User: The target is a DUF5753 domain-containing protein from Actinomycetes.

Target sequence, possibly a single domain: MGVDVVLVRVERKGTSPKRRHARQVAVVLDTQDRFARLCVSSSLPMLSRADPYGTLVLTRQETNQFVSEVEAESVRSEDPELKDLLGEVLGLARCCEAQEGSELRLEGD

Starting nanobody, numbered sequentially along the chain: EVQLVESGGGLVQAGGSLRLSCVASGITRDISNMAWYRQPPGNERDWVATILRRIEIYADSVKGRFTVSRDNAKNTLYLQMNSLEPEDTATYYCWDLWRNIWGQGTLVTVSS

Modelled complex:
Amino acid sequence: MGVDVVLVRVERKGTSPKRRHARQVAVVLDTQDRFARLCVSSSLPMLSRADPYGTLVLTRQETNQFVSEVEAESVRSEDPELKDLLGEVLGLARCCEAQEGSELRLEGD
Amino acid sequence: EVQLVESGGGLVQAGGSLRLSCVASGITRDISNMAWYRQPPGNERDWVATILRRIEIYADSVKGRFTVSRDNAKNTLYLQMNSLEPEDTATYYCWDLWRNIWGQGTLVTVSS
Repeated sequence: MGVDVVLVRVERKGTSPKRRHARQVAVVLDTQDRFARLCVSSSLPMLSRADPYGTLVLTRQETNQFVSEVEAESVRSEDPELKDLLGEVLGLARCCEAQEGSELRLEGD
Repeated sequence: EVQLVESGGGLVQAGGSLRLSCVASGITRDISNMAWYRQPPGNERDWVATILRRIEIYADSVKGRFTVSRDNAKNTLYLQMNSLEPEDTATYYCWDLWRNIWGQGTLVTVSS
């Protein structure tokens, strides 16, 4: 069961904080469960929170820590396919950091 | 040492087009994850577009008007800007997301 990484833009309409409209902007698909396996085995604060059977929504502050963890794992990895995947995850997370109204979601199946 | 150099900026009339280039030098591996940002006068940098290995993502304000692309043989990132509006006036920067390196910027001025 994979963990996809999804960039979502959240728009708030009206005066109620509960009236949010979320739109998927992009997704990095976790092919062959590579990211899920990394997350499940990780002791790092953000990576270890991923749930292959649920959805984790990261705040912008949490996304900053997530970026650091993905960078570290990318440097450590000797698997070229995992490194390529982590590079795309890193790119999407940095887009989330740079843009207000965005959320990064770690979506299990 | 890796350096990014943007070019192609200039003065253009509203409705016009420009193509920006960002050339990476000192690269021992292909550029893979790149972005364009812009800084309007007196404002902070705003995200414009990102190109990943298999994905292109655009800010809503430029979607349909701007196209990001990459020529790996030349280690060059492009931004094709069409239907330019005065609000597009800014210094445009390329950013290497993996290496966290920014270029020096190229100024685009769109006159009304």

Model: All structures and outcomes here are computed, and none has been checked by experiment.

User: The first step is L52→I in the binder's CDR2, where leucine rests against G91 in a target helix. What happens?

Model: The ranking is essentially unchanged. Isoleucine keeps G91 and also reaches the target's E88 and L92. Either aliphatic side chain seems able to cover the surface that glycine leaves open. The starting design remains the baseline.

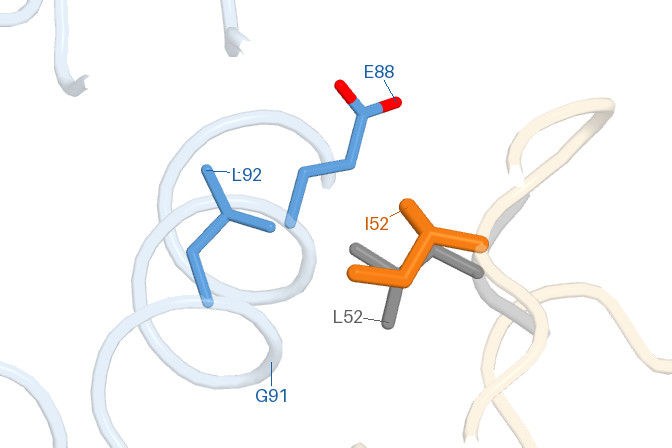
L52→I near E88, G91 and L92, with the old side chain gray, the new one orange and target residues blue. Each close-up shows one of several predicted models, with close polar atoms joined by dashes; only those that persist from model to model count as bonds in the text.

User: What about I57→T? This CDR2 isoleucine touches A26 on a target strand.

Model: That is disfavored by the calculation, and the complex has no reliable pose. Threonine is also branched, but its hydroxyl may be a poor partner for a nonpolar patch. I57 stays.

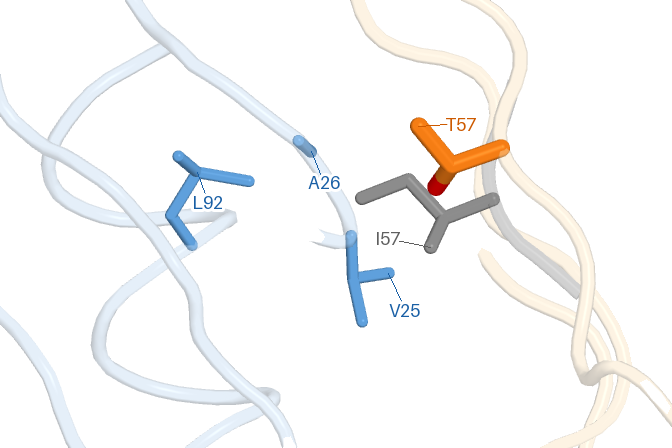
I57→T with the target's V25, A26 and L92.

User: R54 in CDR2 only grazes the target's E88. How does R54→Y fare?

Model: The predicted effect is neutral. Tyrosine makes no lasting contact with the target, suggesting that this position contributes little. The baseline keeps R54.

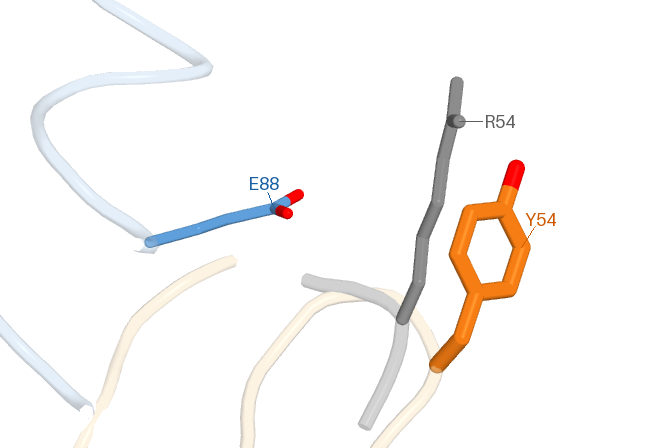
R54→Y beside the target's E88.

User: Back at the leucine over the target's G91, what does L52→N do?

Model: It ranks far worse, and no dependable binding geometry emerges. Asparagine is close to leucine in size, so the likely problem is a polar amide on a surface that suits hydrocarbon. The mutation is dropped.

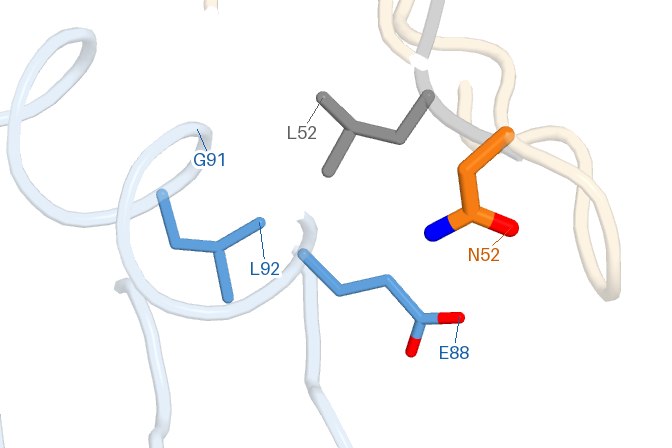
L52→N with target residues E88, G91 and L92.

User: And L52→Y, putting an aromatic ring at that same G91 contact?

Model: Tyrosine is expected to hurt, though less than asparagine. The pose is again uncertain, so any explanation is tentative, but the ring may be too bulky for a space that takes leucine or isoleucine. L52 is retained.

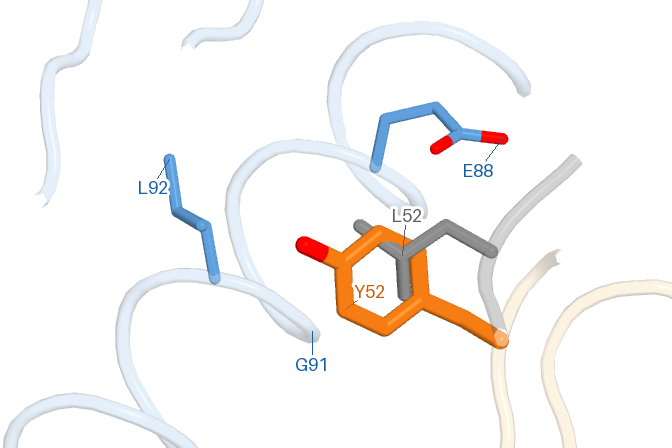
L52→Y with target residues E88, G91 and L92.

User: In CDR3, L97 leans on the target's R94 and hydrogen-bonds to it through the backbone. What comes of L97→W?

Model: It is strongly favored by the calculation and becomes the baseline. Tryptophan gives up that hydrogen bond but spreads across the target's G87, L90, G91 and R94. These glycines, a helical turn apart, probably leave a shallow hollow where a flat ring can lie. Elsewhere, binder D60 gains hydrogen bonds and packing with target Q99, while binder N33 loses its bond to the G87 backbone.

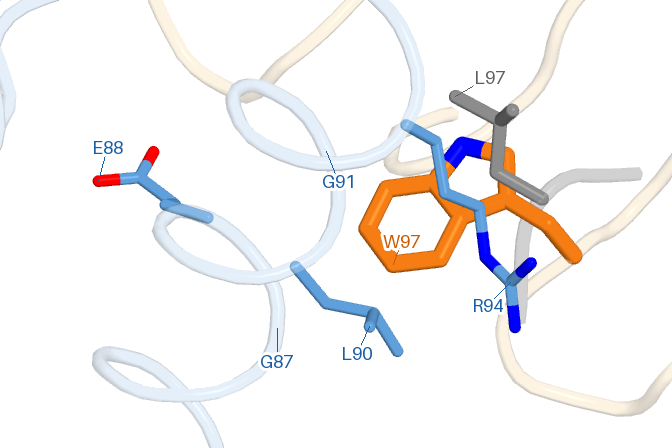
L97→W with the target's G87, E88, L90, G91 and R94.

User: Next is R53→T in CDR2. In this baseline, the arginine has a backbone hydrogen bond with the target's E88.

Model: It ranks about level. Threonine only brushes E88, while binder I57 picks up target L92 and binder I55 leaves A26. The long charged side chain appears dispensable in this setting, but replacing it brings no gain, so R53 stays.

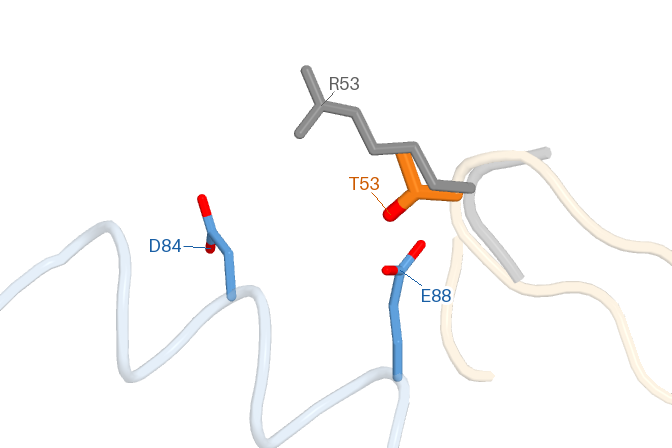
R53→T near the target's D84 and E88.

User: Binder W97 covers the target's G87, L90, G91 and R94. How does W97→F compare?

Model: The predicted effect is positive. Phenylalanine holds on to L90, G91 and R94, although it no longer reaches G87 in this model. The smaller ring may sit more comfortably, but the contacts alone don't explain the gain. F97 is carried forward.

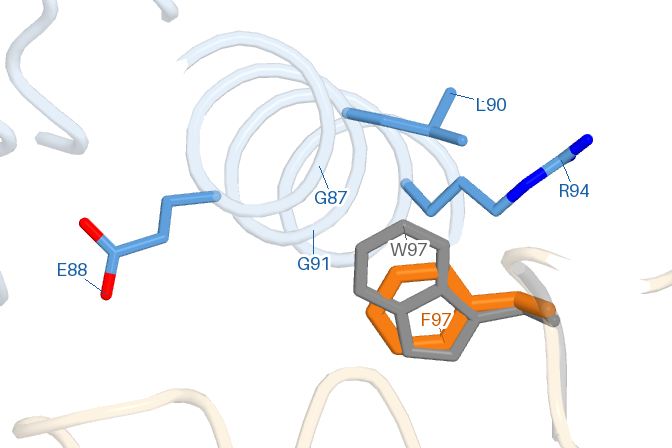
W97→F with the target's G87, E88, L90, G91 and R94.

User: Binder I57 now touches the target's L7, A26 and C95. What is the verdict on I57→F?

Model: This mutation is expected to hurt badly. The ring keeps those neighbors and adds V25 and L92, but binder T50 loses C95 and binder D60 loses its hydrogen bonds to Q99. The extra bulk probably shifts the nanobody, so more contact at one position comes at a cost nearby. The baseline stands.

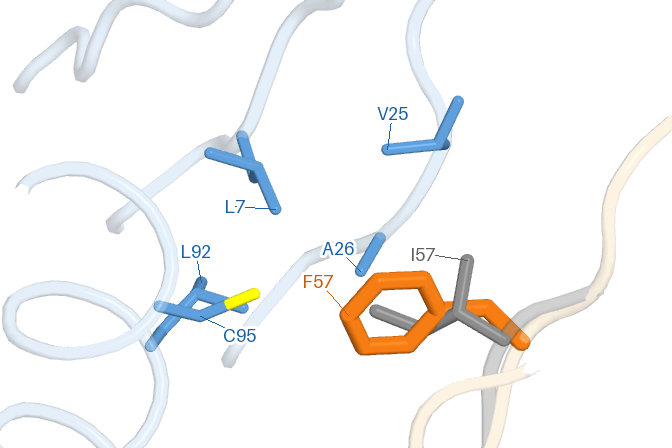
I57→F with the target's L7, V25, A26, L92 and C95, the old binder overlaid on the new pose.

User: In the current baseline, binder R53 forms a salt bridge with target D84 as well as the backbone hydrogen bond with E88. What about R53→Y?

Model: It ranks worse. The backbone bond survives, but the salt bridge goes. Since threonine is tolerated in an earlier baseline, lost charge may be only part of the reason, and a rigid ring may fit poorly beside these acidic residues. Arginine is kept.

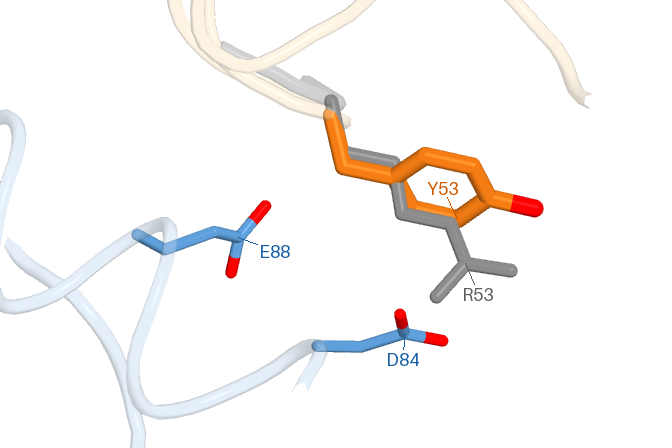
R53→Y near the target's D84 and E88.

User: Over in CDR1, N33 sits against the target's G87. What does N33→P do?

Model: The predicted effect is strongly negative. Proline still touches G87, and binder Y58 even gains a backbone hydrogen bond with target R9, so the contacts offer no clear cause. Proline may distort the loop, and it cannot donate hydrogen bonds. N33 remains.

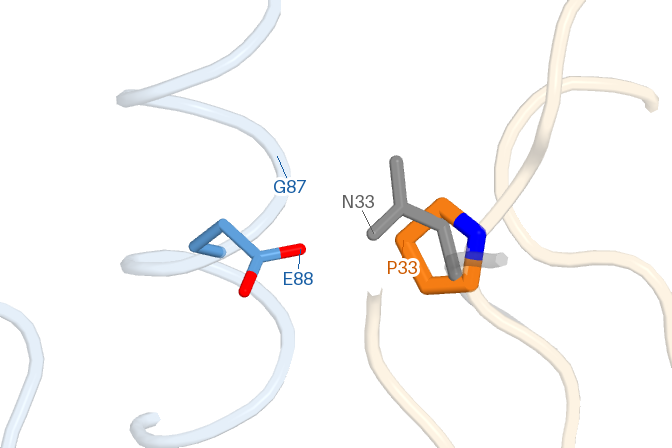
N33→P beside the target's G87 and E88.

User: How about R53→H, again replacing the binder arginine that pairs with D84 and bonds to E88?

Model: Histidine is heavily disfavored by the calculation. Like tyrosine, it preserves the backbone bond with E88 and loses the salt bridge. A mostly uncharged ring seems a poor substitute here, though the contacts don't show why it fares worse than tyrosine. The baseline is unchanged.

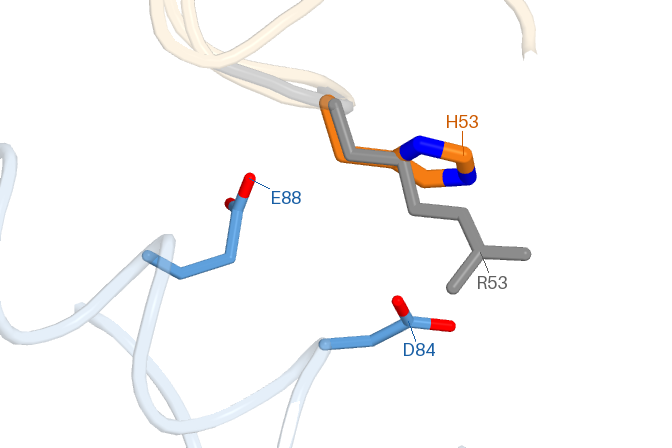
R53→H near the target's D84 and E88.

User: I57→V shortens the binder side chain that meets the target's L7, A26 and C95. Does it matter?

Model: The ranking hardly moves. Valine keeps only C95, while binder L52 gains target L92 and the backbone bond with E88 passes from binder R53 to R54. Valine has nearly the shape of threonine, which supports the idea that this position needs to be nonpolar. I57 stays in the baseline.

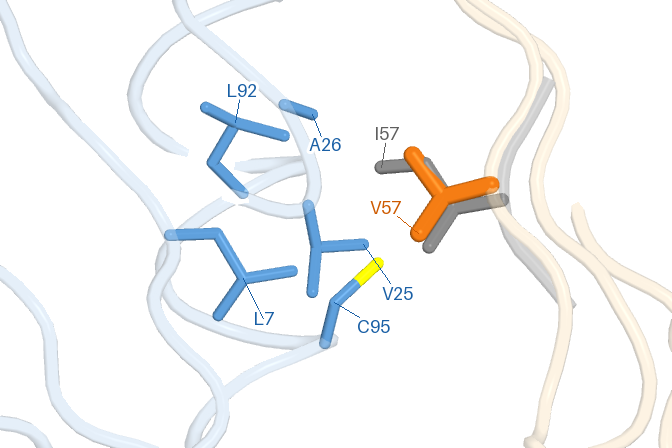
I57→V with the target's L7, V25, A26, L92 and C95.

User: T50 in CDR2 lies against the target's C95. What follows from T50→L?

Model: It ranks much worse. Leucine meets G91 instead of C95. Binder F97 gains a backbone bond with R94, but the salt bridge from binder R29 to D84 disappears, as do binder W47's contact with A98 and I57's with L7. A larger side chain here probably disturbs how the nanobody sits along the helix. T50 is retained.

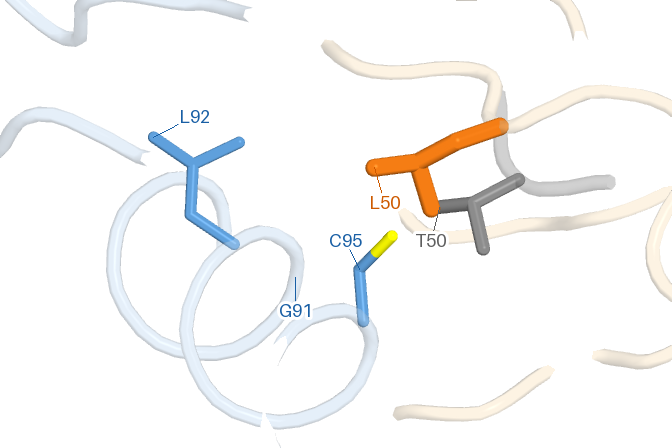
T50→L with the target's G91, L92 and C95.

User: N100 in CDR3 has no consistent contact with the target. What does N100→L bring?

Model: It is expected to help, and it becomes the baseline. Leucine lightly touches the target's helical residues E71, S74, V75 and L90. Binder S32 and N33 now hydrogen-bond to D84, while R29 and R53 lose their salt bridges to it and T50 loses C95. The gain could come from a little nonpolar contact at the edge, from the rearrangement around D84, or from both.

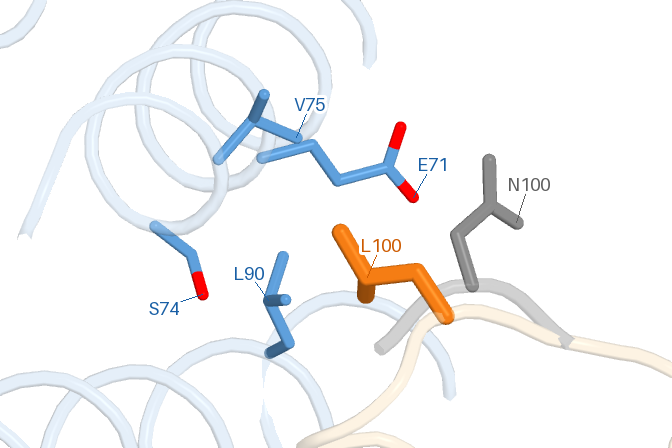
N100→L with the target's E71, S74, V75 and L90, the old binder overlaid on the new pose.

User: Binder F97 now lies across the target's G87, L90, G91 and R94. What happens with F97→Q?

Model: The calculation disfavors it by a wide margin. Glutamine hydrogen-bonds to the G87 backbone and touches R94, but leaves L90 and G91. Binder S32 and N33 lose their bonds to D84, although N33 regains G87, T50 regains C95 and R53 bonds with E88. Polar contacts apparently cannot replace a ring covering this part of the helix. F97 stays.

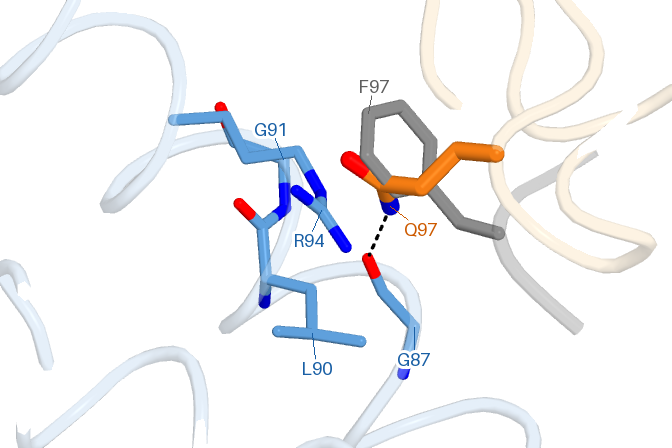
F97→Q with the target's G87, L90, G91 and R94.

User: Binder N33 hydrogen-bonds to both the side chain and backbone of target D84, and touches G87 and E88. How does N33→Q do?

Model: It is expected neither to help nor to hurt. Glutamine keeps these interactions and adds a hydrogen bond to E88. Binder R29 and R53 recover their salt bridges with D84, and R53 bonds with E88, but S32 loses its bond to D84 and W98 its bond to the P80 backbone. The exchanges seem to cancel, and the baseline keeps N33.

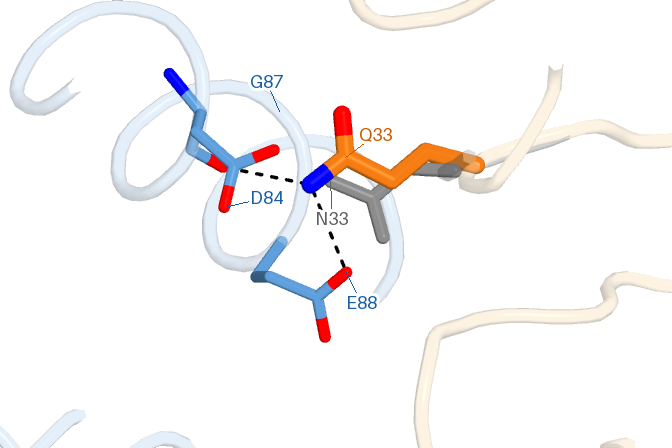
N33→Q with the target's D84, G87 and E88.

User: And I57→P, where the binder's isoleucine currently touches the target's C95?

Model: The predicted effect is large and negative, with no trustworthy pose. Although proline is nonpolar, it restricts the backbone and removes an amide hydrogen, which may disrupt this stretch of CDR2. It is not adopted.

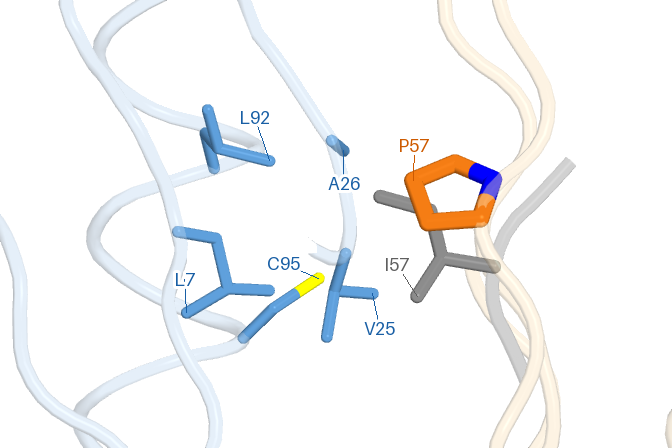
I57→P with the target's L7, V25, A26, L92 and C95.

User: Which design comes out best overall?

Model: The one carrying L97→F/N100→L. It ranks far better than the start, and its interface is predicted with confidence.

Final sequence: EVQLVESGGGLVQAGGSLRLSCVASGITRDISNMAWYRQPPGNERDWVATILRRIEIYADSVKGRFTVSRDNAKNTLYLQMNSLEPEDTATYYCWDFWRLIWGQGTLVTVSS

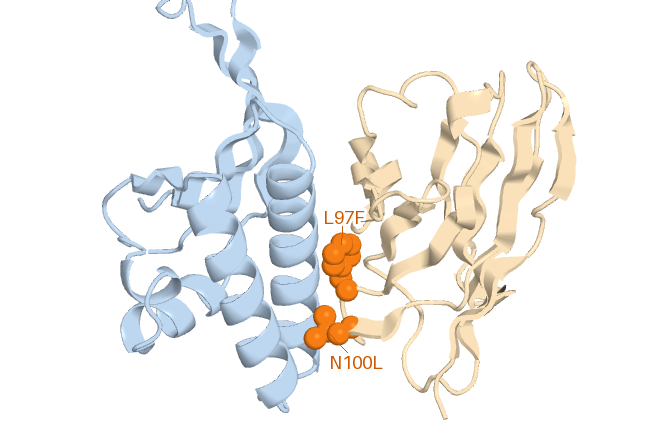
The whole final complex, with the target pale blue, the binder pale orange and the side chains that differ from the start as orange spheres.

User: What does this target want from a binder?

Model: The predictions favor nonpolar cover along the target helix that carries G87, L90, G91 and R94. The clearest preference is an aromatic ring at binder position 97, with phenylalanine ahead of tryptophan, and leucine and glutamine well behind. Position 52 suits leucine or isoleucine over G91, and position 57 suits isoleucine or valine near C95. Threonine is preferred to leucine at 50, and leucine to asparagine at 100.

Around the target's acidic D84 and E88, the models favor hydrogen-bonding partners, with asparagine or glutamine at binder position 33 and S32 alongside. Arginine or threonine is acceptable at 53, and no particular salt bridge to D84 appears essential.

Other binder residues support the modelled interface, although their preferences are untested. W98 lies against the target's P80, K83 and D84, W47 against C95, A98 and Q99, and I55 against A26, while D60 pairs with R9.

The predictions argue against polar side chains at 52, 57 and 97, rings at 52, 53 and 57, extra bulk at 50, and proline at 33 or 57.